# Designing a minibinder for a Monosporascus protein

This site poses a mixed chemical problem: a strand edge offers backbone hydrogen bonds, while the neighbouring helices and loops scatter greasy side chains among charged ones. A binder has to cover the nonpolar surface without burying polar groups unpaired. The target is a heterokaryon incompatibility domain-containing protein from Monosporascus, and the binder is a 79-residue minibinder.

Target sequence: MPQGFQHVPLKLDRGIRVLDLLPSRKRGAPLQCKTREVRLGGRKVRYEALSYVWGARTGDCPIVCNDQELLVTPSCRDALIQLRRSFRIRTLWIDAICIDQSDSGAPERNEQVMLMGLIYHNATRVWKIISMLTKAGRSS

Starting binder: QKVKVEPVTDSDAPTEEEIKKTIEKVKKVFPDAKLVNKFFRKDGKGAVVLNFAIKKNGLYSPLNPSDEEAEKLKKLLSQ

Predicted starting complex, target first:
């Protein structure tokens, strides 16, 4: 049972969390990221959004977020590996990570869901995840 | 089982009829699902989002599909 990851509550009017995905030259390096709160619509707020494709919700792939272990789905992990830059942070918005999914976070989540149209509108770019079959399972 | 990440483009924008069909397909797996947001960008930077959630007592919950529900939904959406 995971015990580590907890979000710091949002405090700003129309605040959202963005995720700074730290760079690595090595594809196999552990994924590391940090979240920060920004005001939606702020002049210097820039991020790219990832359009999440629903899959199994039980995450079993660890990443490091805010120096804590966060479990994500294999699809999310693979997408982050592909989006990670070699030398620069990529700032992302991902609902599975940036919206507090806990029961205690439900009121905050409700407001974030209502803002999602604006969140995607203000993104500089949106990415989609496409599921690909590996070759006949035999390459696993 | 591997995924590929690609930018969303204008060609990804669904028509209103496609949105209706998608809602019907999602409701086949999750009868209580509601479309809570849609967003489309036609400026060449593409943003195609249809967000579904379960609403109970004024609060939204994610669909949180099982592996079987996810596979069923995937098949329906590919039709």
């Amino acid at each position: 049972m995971p015990q580590g990851f907890q979000h710091v509550p949002l405090k700003l009017d129309r605040g959202i969390r963005v995720l700074d995905l730290l760079p690595s030259r090595k594809r196999g390096a552990p994924l590391q990221c940090k979240t920060r709160e920004v005001r939606l619509g702020g002049r210097k707020v820039r991020y790219e959004a990832l359009s999440y494709v629903w899959g199994a919700r039980t995450g079993d792939c660890p990443i490091v977020c805010n120096d804590q272990e966060l479990l994500v789905t294999p699809s999310c992990r693979d997408a982050l590996i592909q989006l990670r830059r070699s030398f620069r942070i990529r700032t992302l918005w991902i609902d599975a990570i940036c919206i507090d999914q806990s029961d205690s976070g439900a009121p905050e989540r409700n407001e974030q869901v209502m803002l999602m149209g604006l969140i995607y509108h203000n993104a500089t770019r949106v990415w989609k995840i496409i599921s690909m079959l590996t070759k006949a399972g035999r390459s696993s | 089982q591997k995924v590929k990440v690609e930018p969303v483009t204008d060609s990804d924008a669904p028509t209103e009829e496609e949105i209706k069909k998608t809602i019907e397909k999602v409701k086949k797996v999750f009868p209580d699902a509601k479309l809570v947001n849609k967003f489309f960008r036609k400026d060449g930077k593409g943003a195609v989002v249809l967000n579904f959630a379960i609403k109970k007592n004024g609060l939204y919950s994610p669909l949180n599909p099982s592996d079987e529900e996810a596979e069923k939904l995937k098949k329906l959406l590919s039709q």

All structures and binding effects here are model predictions, and experiments might show otherwise. Each step mutates the best design so far and is compared with it.

## The paired strand and its surroundings

Problem 1: Is the p.Pro7Thr + p.Phe39Ile + p.Arg41Gln variant worth synthesizing for tighter binding?

Solution: No, it is predicted to bind worse. Binder Pro7 rests on target Trp127 and binder Phe39 on target Tyr120 and His121, while binder Arg41 has no lasting partner. The variant cannot be placed reliably. Losing ring-to-ring packing may matter, but no mutation can be blamed individually.

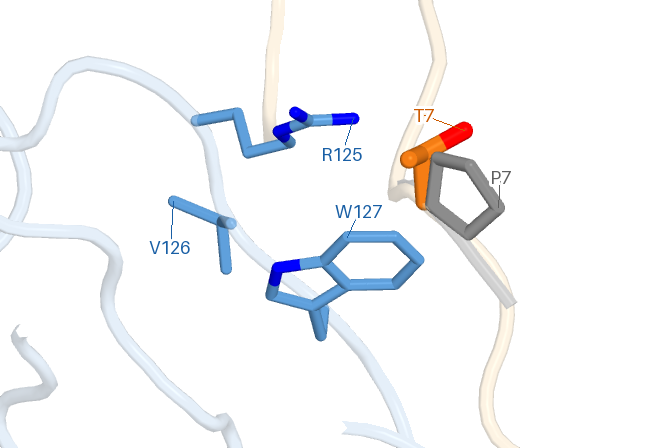
The p.Pro7Thr site, with the old side chain gray, the new one orange, and target Arg125, Val126 and Trp127 blue. The close-ups each come from a single predicted structure, whose polar contacts are dashed; the text counts only contacts that most of the models share.

Problem 2: Good or bad for binding: p.Asp12Gln?

Solution: Neither, by prediction, so Asp12 stays. This binder loop residue forms a salt bridge with target Lys128, which neutral glutamine gives up. The ion pair apparently adds little, perhaps because water competes for both charges.

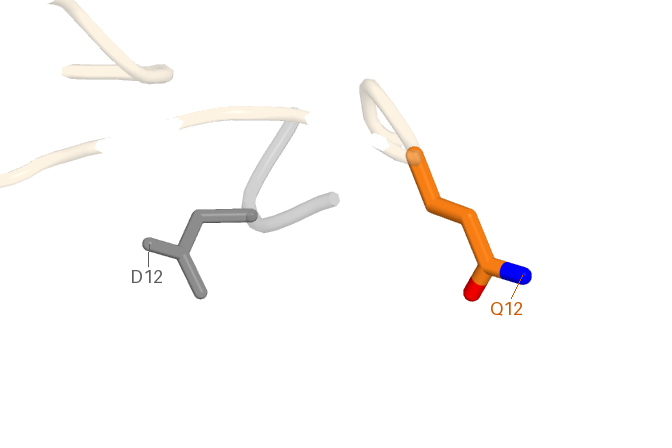
The p.Asp12Gln site, with the old binder laid onto the new pose.

## Around target Trp54 and the helical face

Problem 3: Does p.Lys74Glu favour binding or disfavour it?

Solution: It favours predicted binding and is carried forward. In the binder's second helix, lysine grazes target Ser131, whereas glutamate grazes target Trp54. Binder Leu59 also gains packing against target Pro107. Reversing the charge may suit nearby target Arg138, though such faint contacts do not establish a cause.

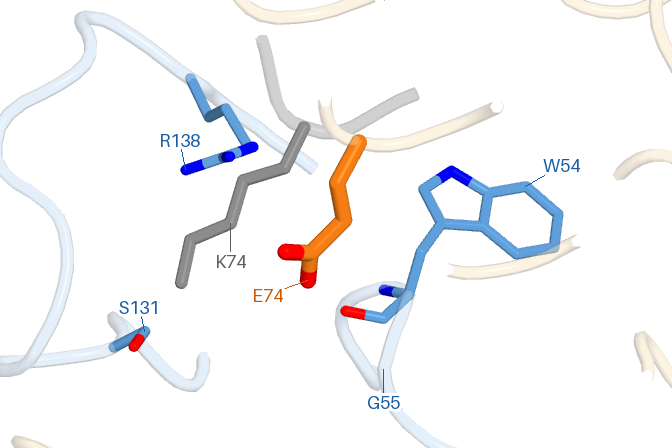
The p.Lys74Glu site beside target Trp54, Ser131 and Arg138.

Problem 4: Is binding impaired by p.Tyr60Val?

Solution: Yes, predicted binding is impaired. Tyr60, on the binder's fourth strand, covers target Val113 and Met114, and its backbone hydrogen-bonds to target Asn110. With valine, no dependable binding arrangement emerges. The short, branched side chain probably cannot span the nonpolar patch that the ring covers.

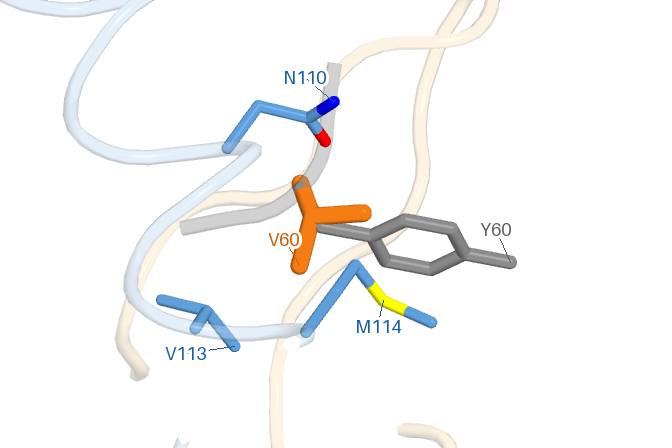
The p.Tyr60Val site with target Asn110, Val113 and Met114.

Problem 5: If the p.Phe39Met variant were made, would it lose grip on the target?

Solution: No, its grip is expected to stay about the same, and Phe39 is retained. On the binder's second strand, methionine still meets target Tyr120 and His121 but misses Val126. Binder Arg41 gains a hydrogen bond to the backbone of target Tyr120 and packing on His121, which may offset the loss.

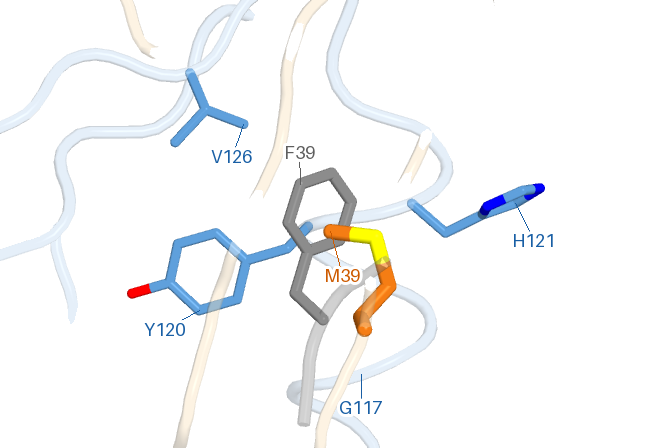
The p.Phe39Met site near target Tyr120, His121 and Val126.

Problem 6: Is p.Pro62Leu worth synthesizing if the goal is tighter binding?

Solution: Yes, it is predicted to bind better, and it is kept. On the binder's fourth strand, proline touches target Arg109 and Val113; leucine reaches target Asp95, Val113 and Met116. Its longer nonpolar side chain plausibly fills this space better, even though binder Asn37 loses a hydrogen bond to the backbone of target Val113.

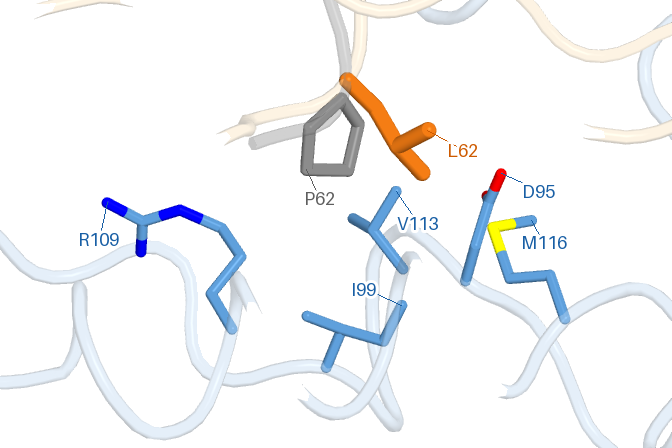
The p.Pro62Leu site among target Asp95, Arg109, Val113 and Met116.

## The binder's sheet and its edges

Problem 7: Good or bad for binding: p.Lys4Ile + p.Asn37Met + p.Tyr60His?

Solution: Bad, in the prediction. Binder Ile4 preserves backbone pairing with target Ile130, and binder His60 adds a hydrogen bond to target Asn110. Binder Met37, however, trades asparagine's hydrogen bond to the backbone of target Gly117 for more packing, and binder Ser61 loses its bond to target Arg109. These losses may outweigh the gains, but the mutations' effects cannot be separated.

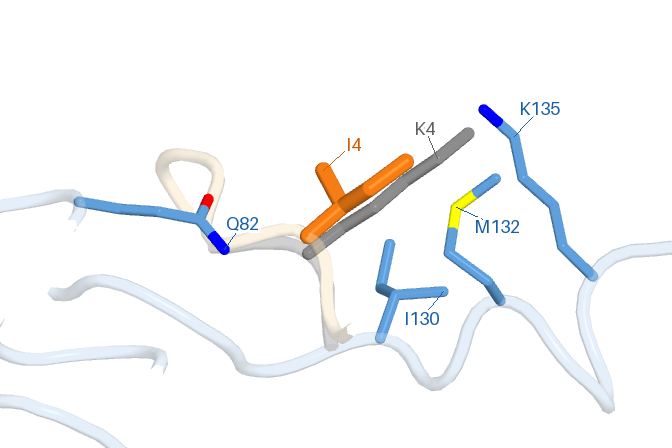
The p.Lys4Ile site with target Ile130, Met132 and Lys135.

Problem 8: Does p.Gln1Leu + p.Asn37Trp + p.Gly58Tyr favour binding or disfavour it?

Solution: It strongly disfavours predicted binding. Beforehand, binder Gln1 lies on target Leu133, binder Asn37 bonds to target Gly117, and binder Gly58 skims target Asn110. Afterwards, the binder's position is uncertain. Bulky rings could crowd the target helix, or the loop could need glycine's flexibility.

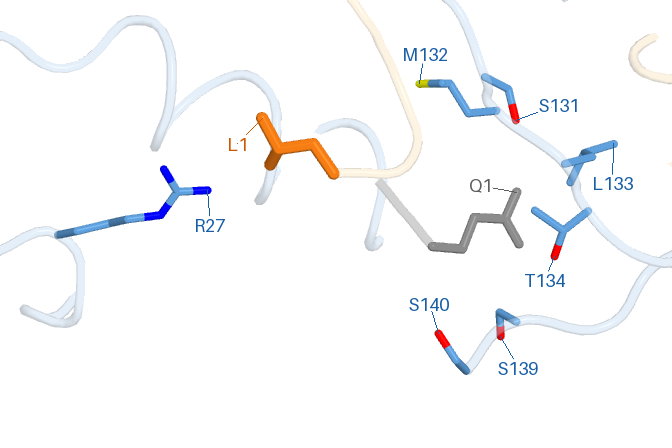
The p.Gln1Leu site, with the variant laid onto the earlier pose, near target Met132, Leu133 and Ser140.

Problem 9: Is binding impaired by p.Glu74Asp?

Solution: No, modelled binding is preserved, and Glu74 remains. This binder glutamate now lies against target Trp54, which the shorter aspartate only brushes. Together with step 3, this suggests that charge matters more here than reach.

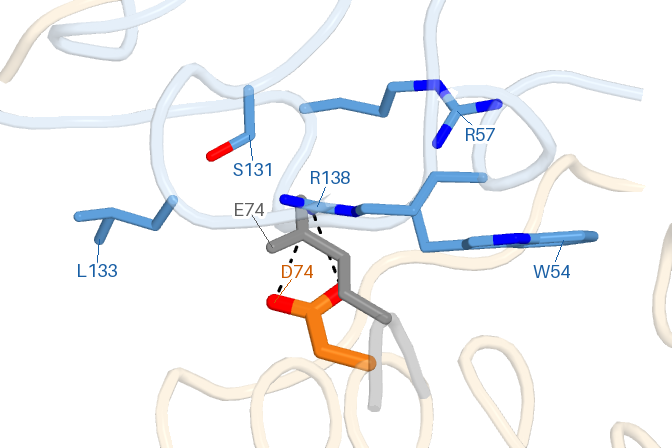
The p.Glu74Asp site near target Trp54, Arg57 and Arg138.

Problem 10: Would the p.Val49Phe + p.Ser61Trp + p.Glu71Asn variant lose grip on the target?

Solution: Yes, its grip is predicted to loosen. On the binder's third strand, Phe49 keeps target Tyr120 but exchanges Ser51 for Val126. Binder Trp61 lies against target Asp103 and Arg109 without serine's hydrogen bond, and binder Asn71 drops a faint contact with target Arg138. Binder Asn37 also loses its bond to target Gly117, so the added bulk may shift the sheet.

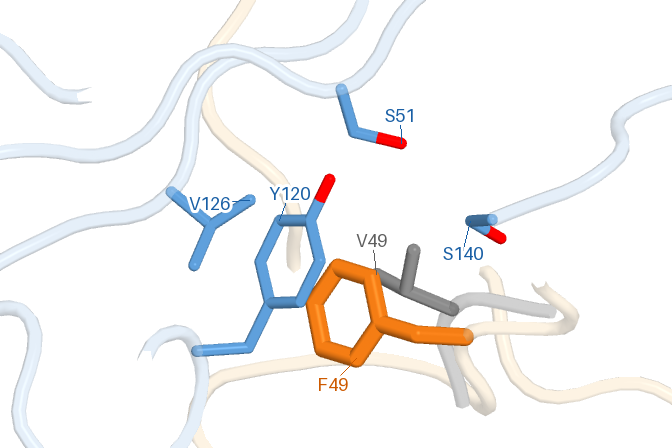
The p.Val49Phe site with target Ser51, Tyr120 and Val126.

Problem 11: Is p.Ala53Asn worth making for tighter binding?

Solution: No, it is predicted to bind far worse. Ala53, on the binder's third strand, only just reaches target Val113, yet the variant has no trustworthy docked arrangement. A larger, polar amide may fit poorly beside that valine or disturb the binder's own fold.

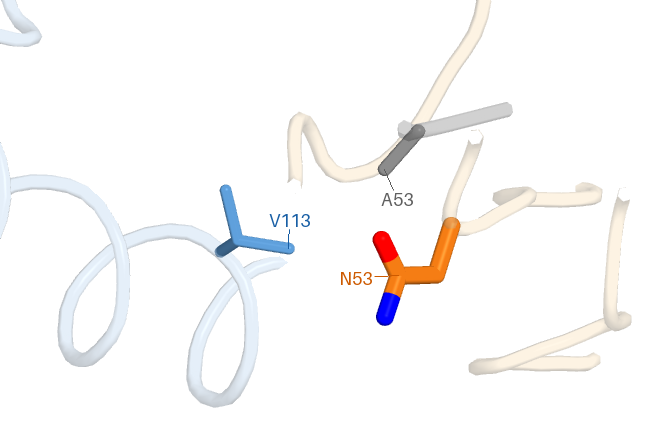
The p.Ala53Asn site beside target Val113.

Problem 12: Good or bad for binding: p.Lys4Val?

Solution: Neither, as modelled, so Lys4 stays. On the binder's first strand, both residues pair with the backbone of target Ile130 and lean on target Met132. Main-chain pairing needs no charge, and valine suits strands, which may explain the tolerance.

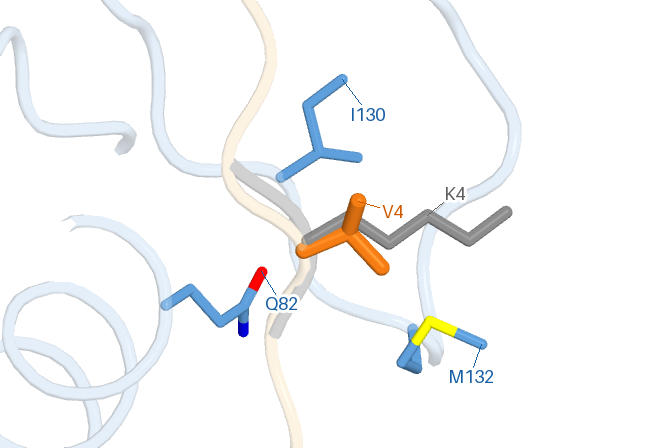
The p.Lys4Val site with target Gln82, Ile130 and Met132.

## The fourth strand and the binder's loops

Problem 13: Does p.Pro14Met + p.Phe30Met + p.Ser61Thr favour binding or disfavour it?

Solution: It strongly favours predicted binding, and all three mutations are kept. In the binder's loops, Met14 newly grazes target Arg138, while position 30 still has no stable target contact. Binder Thr61 loses serine's hydrogen bond to target Arg109, but the backbones of binder Gly58 and Tyr60 gain bonds to target Asn110 and Arg109, respectively. The strand may be better seated, though no single mutation earns the credit.

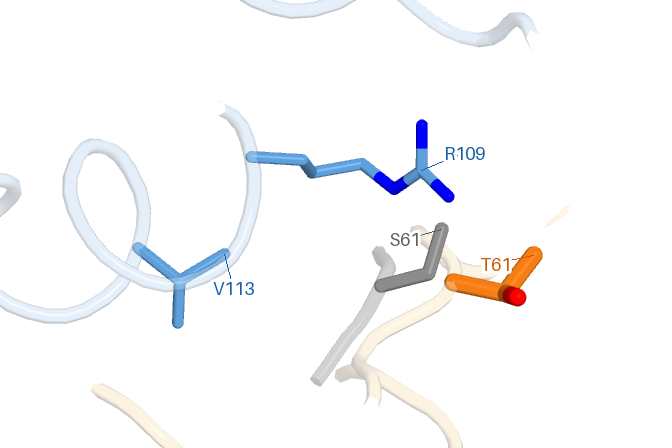
The p.Ser61Thr site near target Arg109 and Val113.

Problem 14: Is binding impaired by p.Glu6Tyr + p.Met14Lys + p.Asn64Gln?

Solution: No, computed binding is about the same, and the set is not adopted. Binder Tyr6 maintains backbone pairing with target Lys128, while binder Lys14 loses the light touch on target Arg138. Binder Gln64 replaces hydrogen bonds to target Arg57 and Thr58 with packing on Arg57. These effects may be small or may cancel.

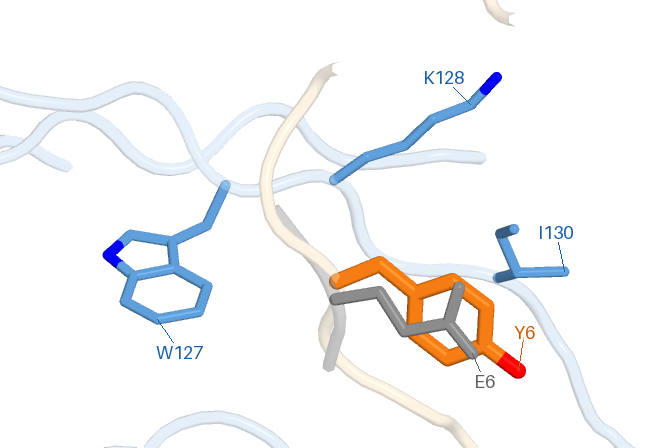
The p.Glu6Tyr site with target Trp127, Lys128 and Ile130.

Problem 15: Would the p.Lys4Arg + p.Val8Phe + p.Leu62Pro variant lose grip?

Solution: Yes, a looser grip is predicted. Binder Arg4 and Phe8 keep their predecessors' contacts, with Phe8 adding target Ser51. Binder Leu62 now sits against target Arg57, Asp95, Ile99 and Gln101, whereas proline falls back to target Arg109 and Val113. The backbone bonds gained in step 13 also disappear. Proline is a plausible cause, but this step does not isolate it.

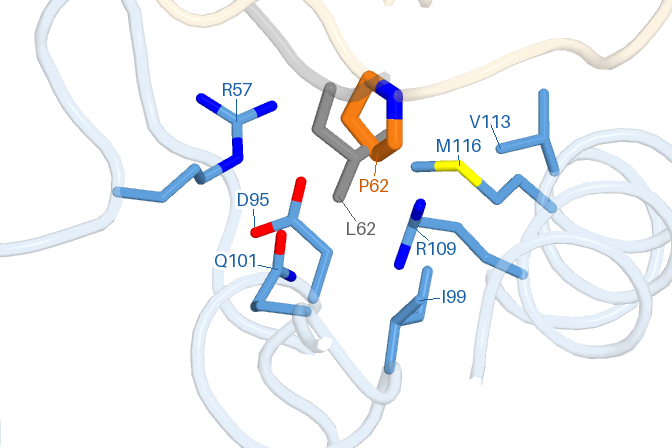
The p.Leu62Pro site among target Arg57, Asp95, Ile99, Gln101, Arg109 and Val113.

Problem 16: Is p.Val8Asp worth synthesizing for tighter binding?

Solution: No, weaker binding is expected. Just past the binder's first strand, Val8 nestles against target Val126, Trp127 and Lys128. Aspartate keeps the backbone pairing and packing with Val126 but loses the rest. A carboxylate is costly to strip of water and probably suits this patch poorly, despite the nearby lysine.

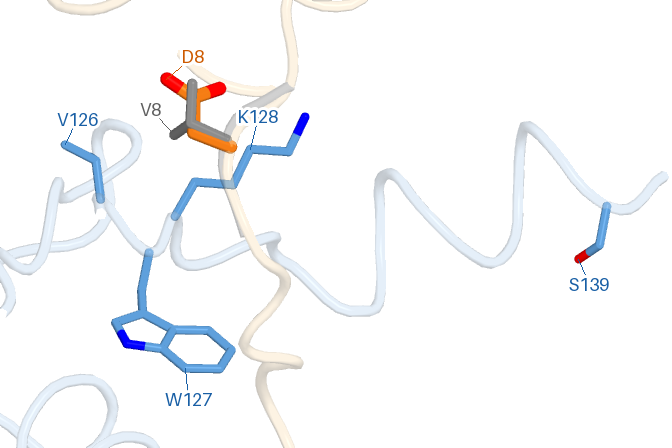
The p.Val8Asp site with target Val126, Trp127 and Lys128.

Problem 17: Good or bad for binding: p.Phe40His?

Solution: Good, according to the prediction, and it is carried forward. Neither residue at this binder loop position engages the target consistently. Binder Val3 gains packing on target Asp78 while binder Val8 loses target Trp127, so the contacts leave the improvement unexplained.

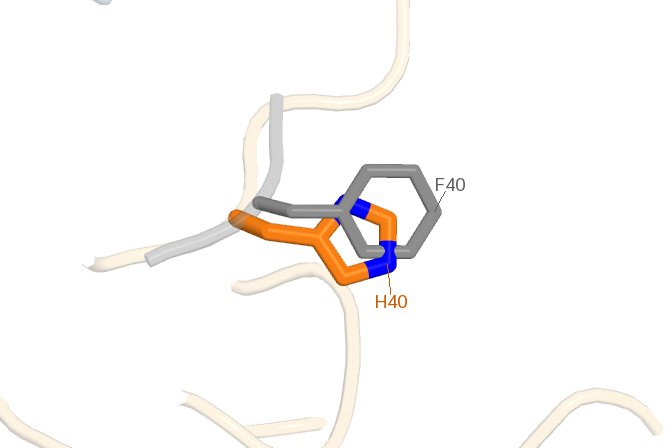
The p.Phe40His site, with no target residue close enough to draw.

Problem 18: Does p.Leu62Met favour binding or disfavour it?

Solution: It strongly disfavours modelled binding. Binder Leu62 fits against target Asp95, Ile99 and Gln101; methionine keeps Gln101 but otherwise moves to target Arg109 and Met116. Binder Asn64 also loses its hydrogen bond to target Thr58. Since leucine and methionine are both nonpolar, leucine's branched shape seems to matter.

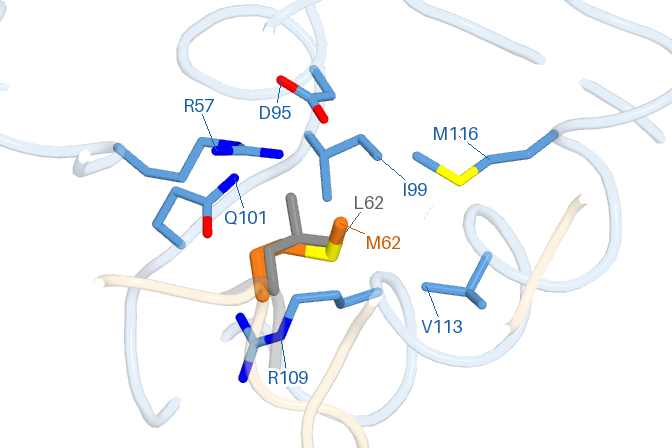
The p.Leu62Met site among target Asp95, Ile99, Gln101, Arg109 and Met116.

Problem 19: Is binding impaired by p.Leu62Pro alone?

Solution: Yes, predicted binding is severely impaired. Proline leaves target Asp95, Ile99 and Gln101 for Arg109 and Val113. Binder Gly58 and Tyr60 again lose their backbone bonds to target Asn110 and Arg109, respectively. Consistent with steps 6 and 15, proline's short, rigid ring probably limits both its own reach and the strand's seating.

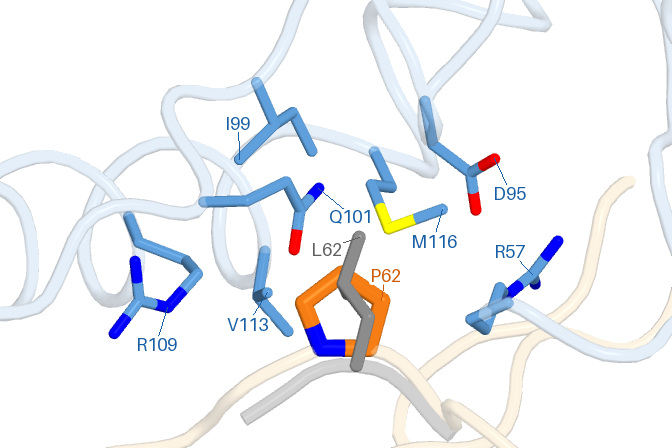
The p.Leu62Pro site with target Asp95, Ile99, Gln101, Arg109 and Val113.

## The whole interface

The best design overall carries p.Pro14Met + p.Phe30Met + p.Phe40His + p.Ser61Thr + p.Pro62Leu + p.Lys74Glu. It is predicted to bind far better than the starting design, with a confidently modelled interface.

Final binder: QKVKVEPVTDSDAMTEEEIKKTIEKVKKVMPDAKLVNKFHRKDGKGAVVLNFAIKKNGLYTLLNPSDEEAEKLEKLLSQ

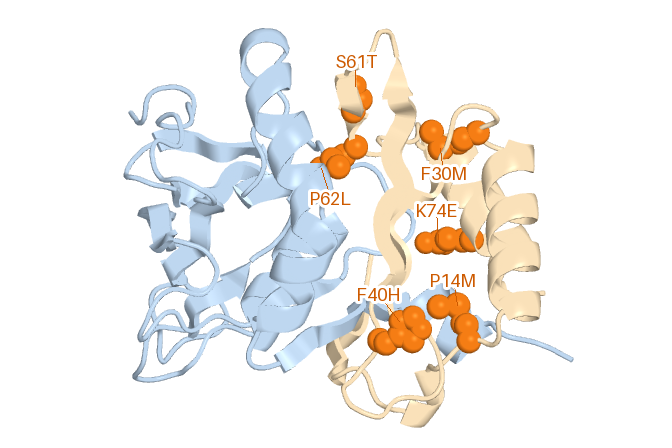
The final complex, with the target pale blue, the binder pale orange and the side chains that differ from the start as orange spheres.

The predictions favour a binder whose residues 2 to 8 pair, backbone to backbone, along target Val126 to Met132. Binder Val3, Val5, Pro7 and Val8 supply nonpolar packing there, while position 4 accepts lysine or valine and the salt bridge from binder Asp12 appears dispensable.

Along the target's helical face, they favour binder Tyr60 over target Val113, backbone hydrogen bonds to target Arg109 and Asn110, and a branched binder Leu62 reaching target Ile99. Binder position 53 does well with small alanine, and position 39 takes phenylalanine or methionine against target Tyr120. Support for binder Asn37, Val49 and Thr61 comes only from combined mutations. Binder Val26, Phe52, Leu73 and Leu77 surround target Trp54, although none is tested, and nearby binder position 74 prefers an acid to lysine.

The changes to avoid in the binder, on these predictions, are aspartate at 8, asparagine at 53, valine at 60, and proline or methionine at 62. Adding several bulky rings to the contact face at once also looks unfavourable.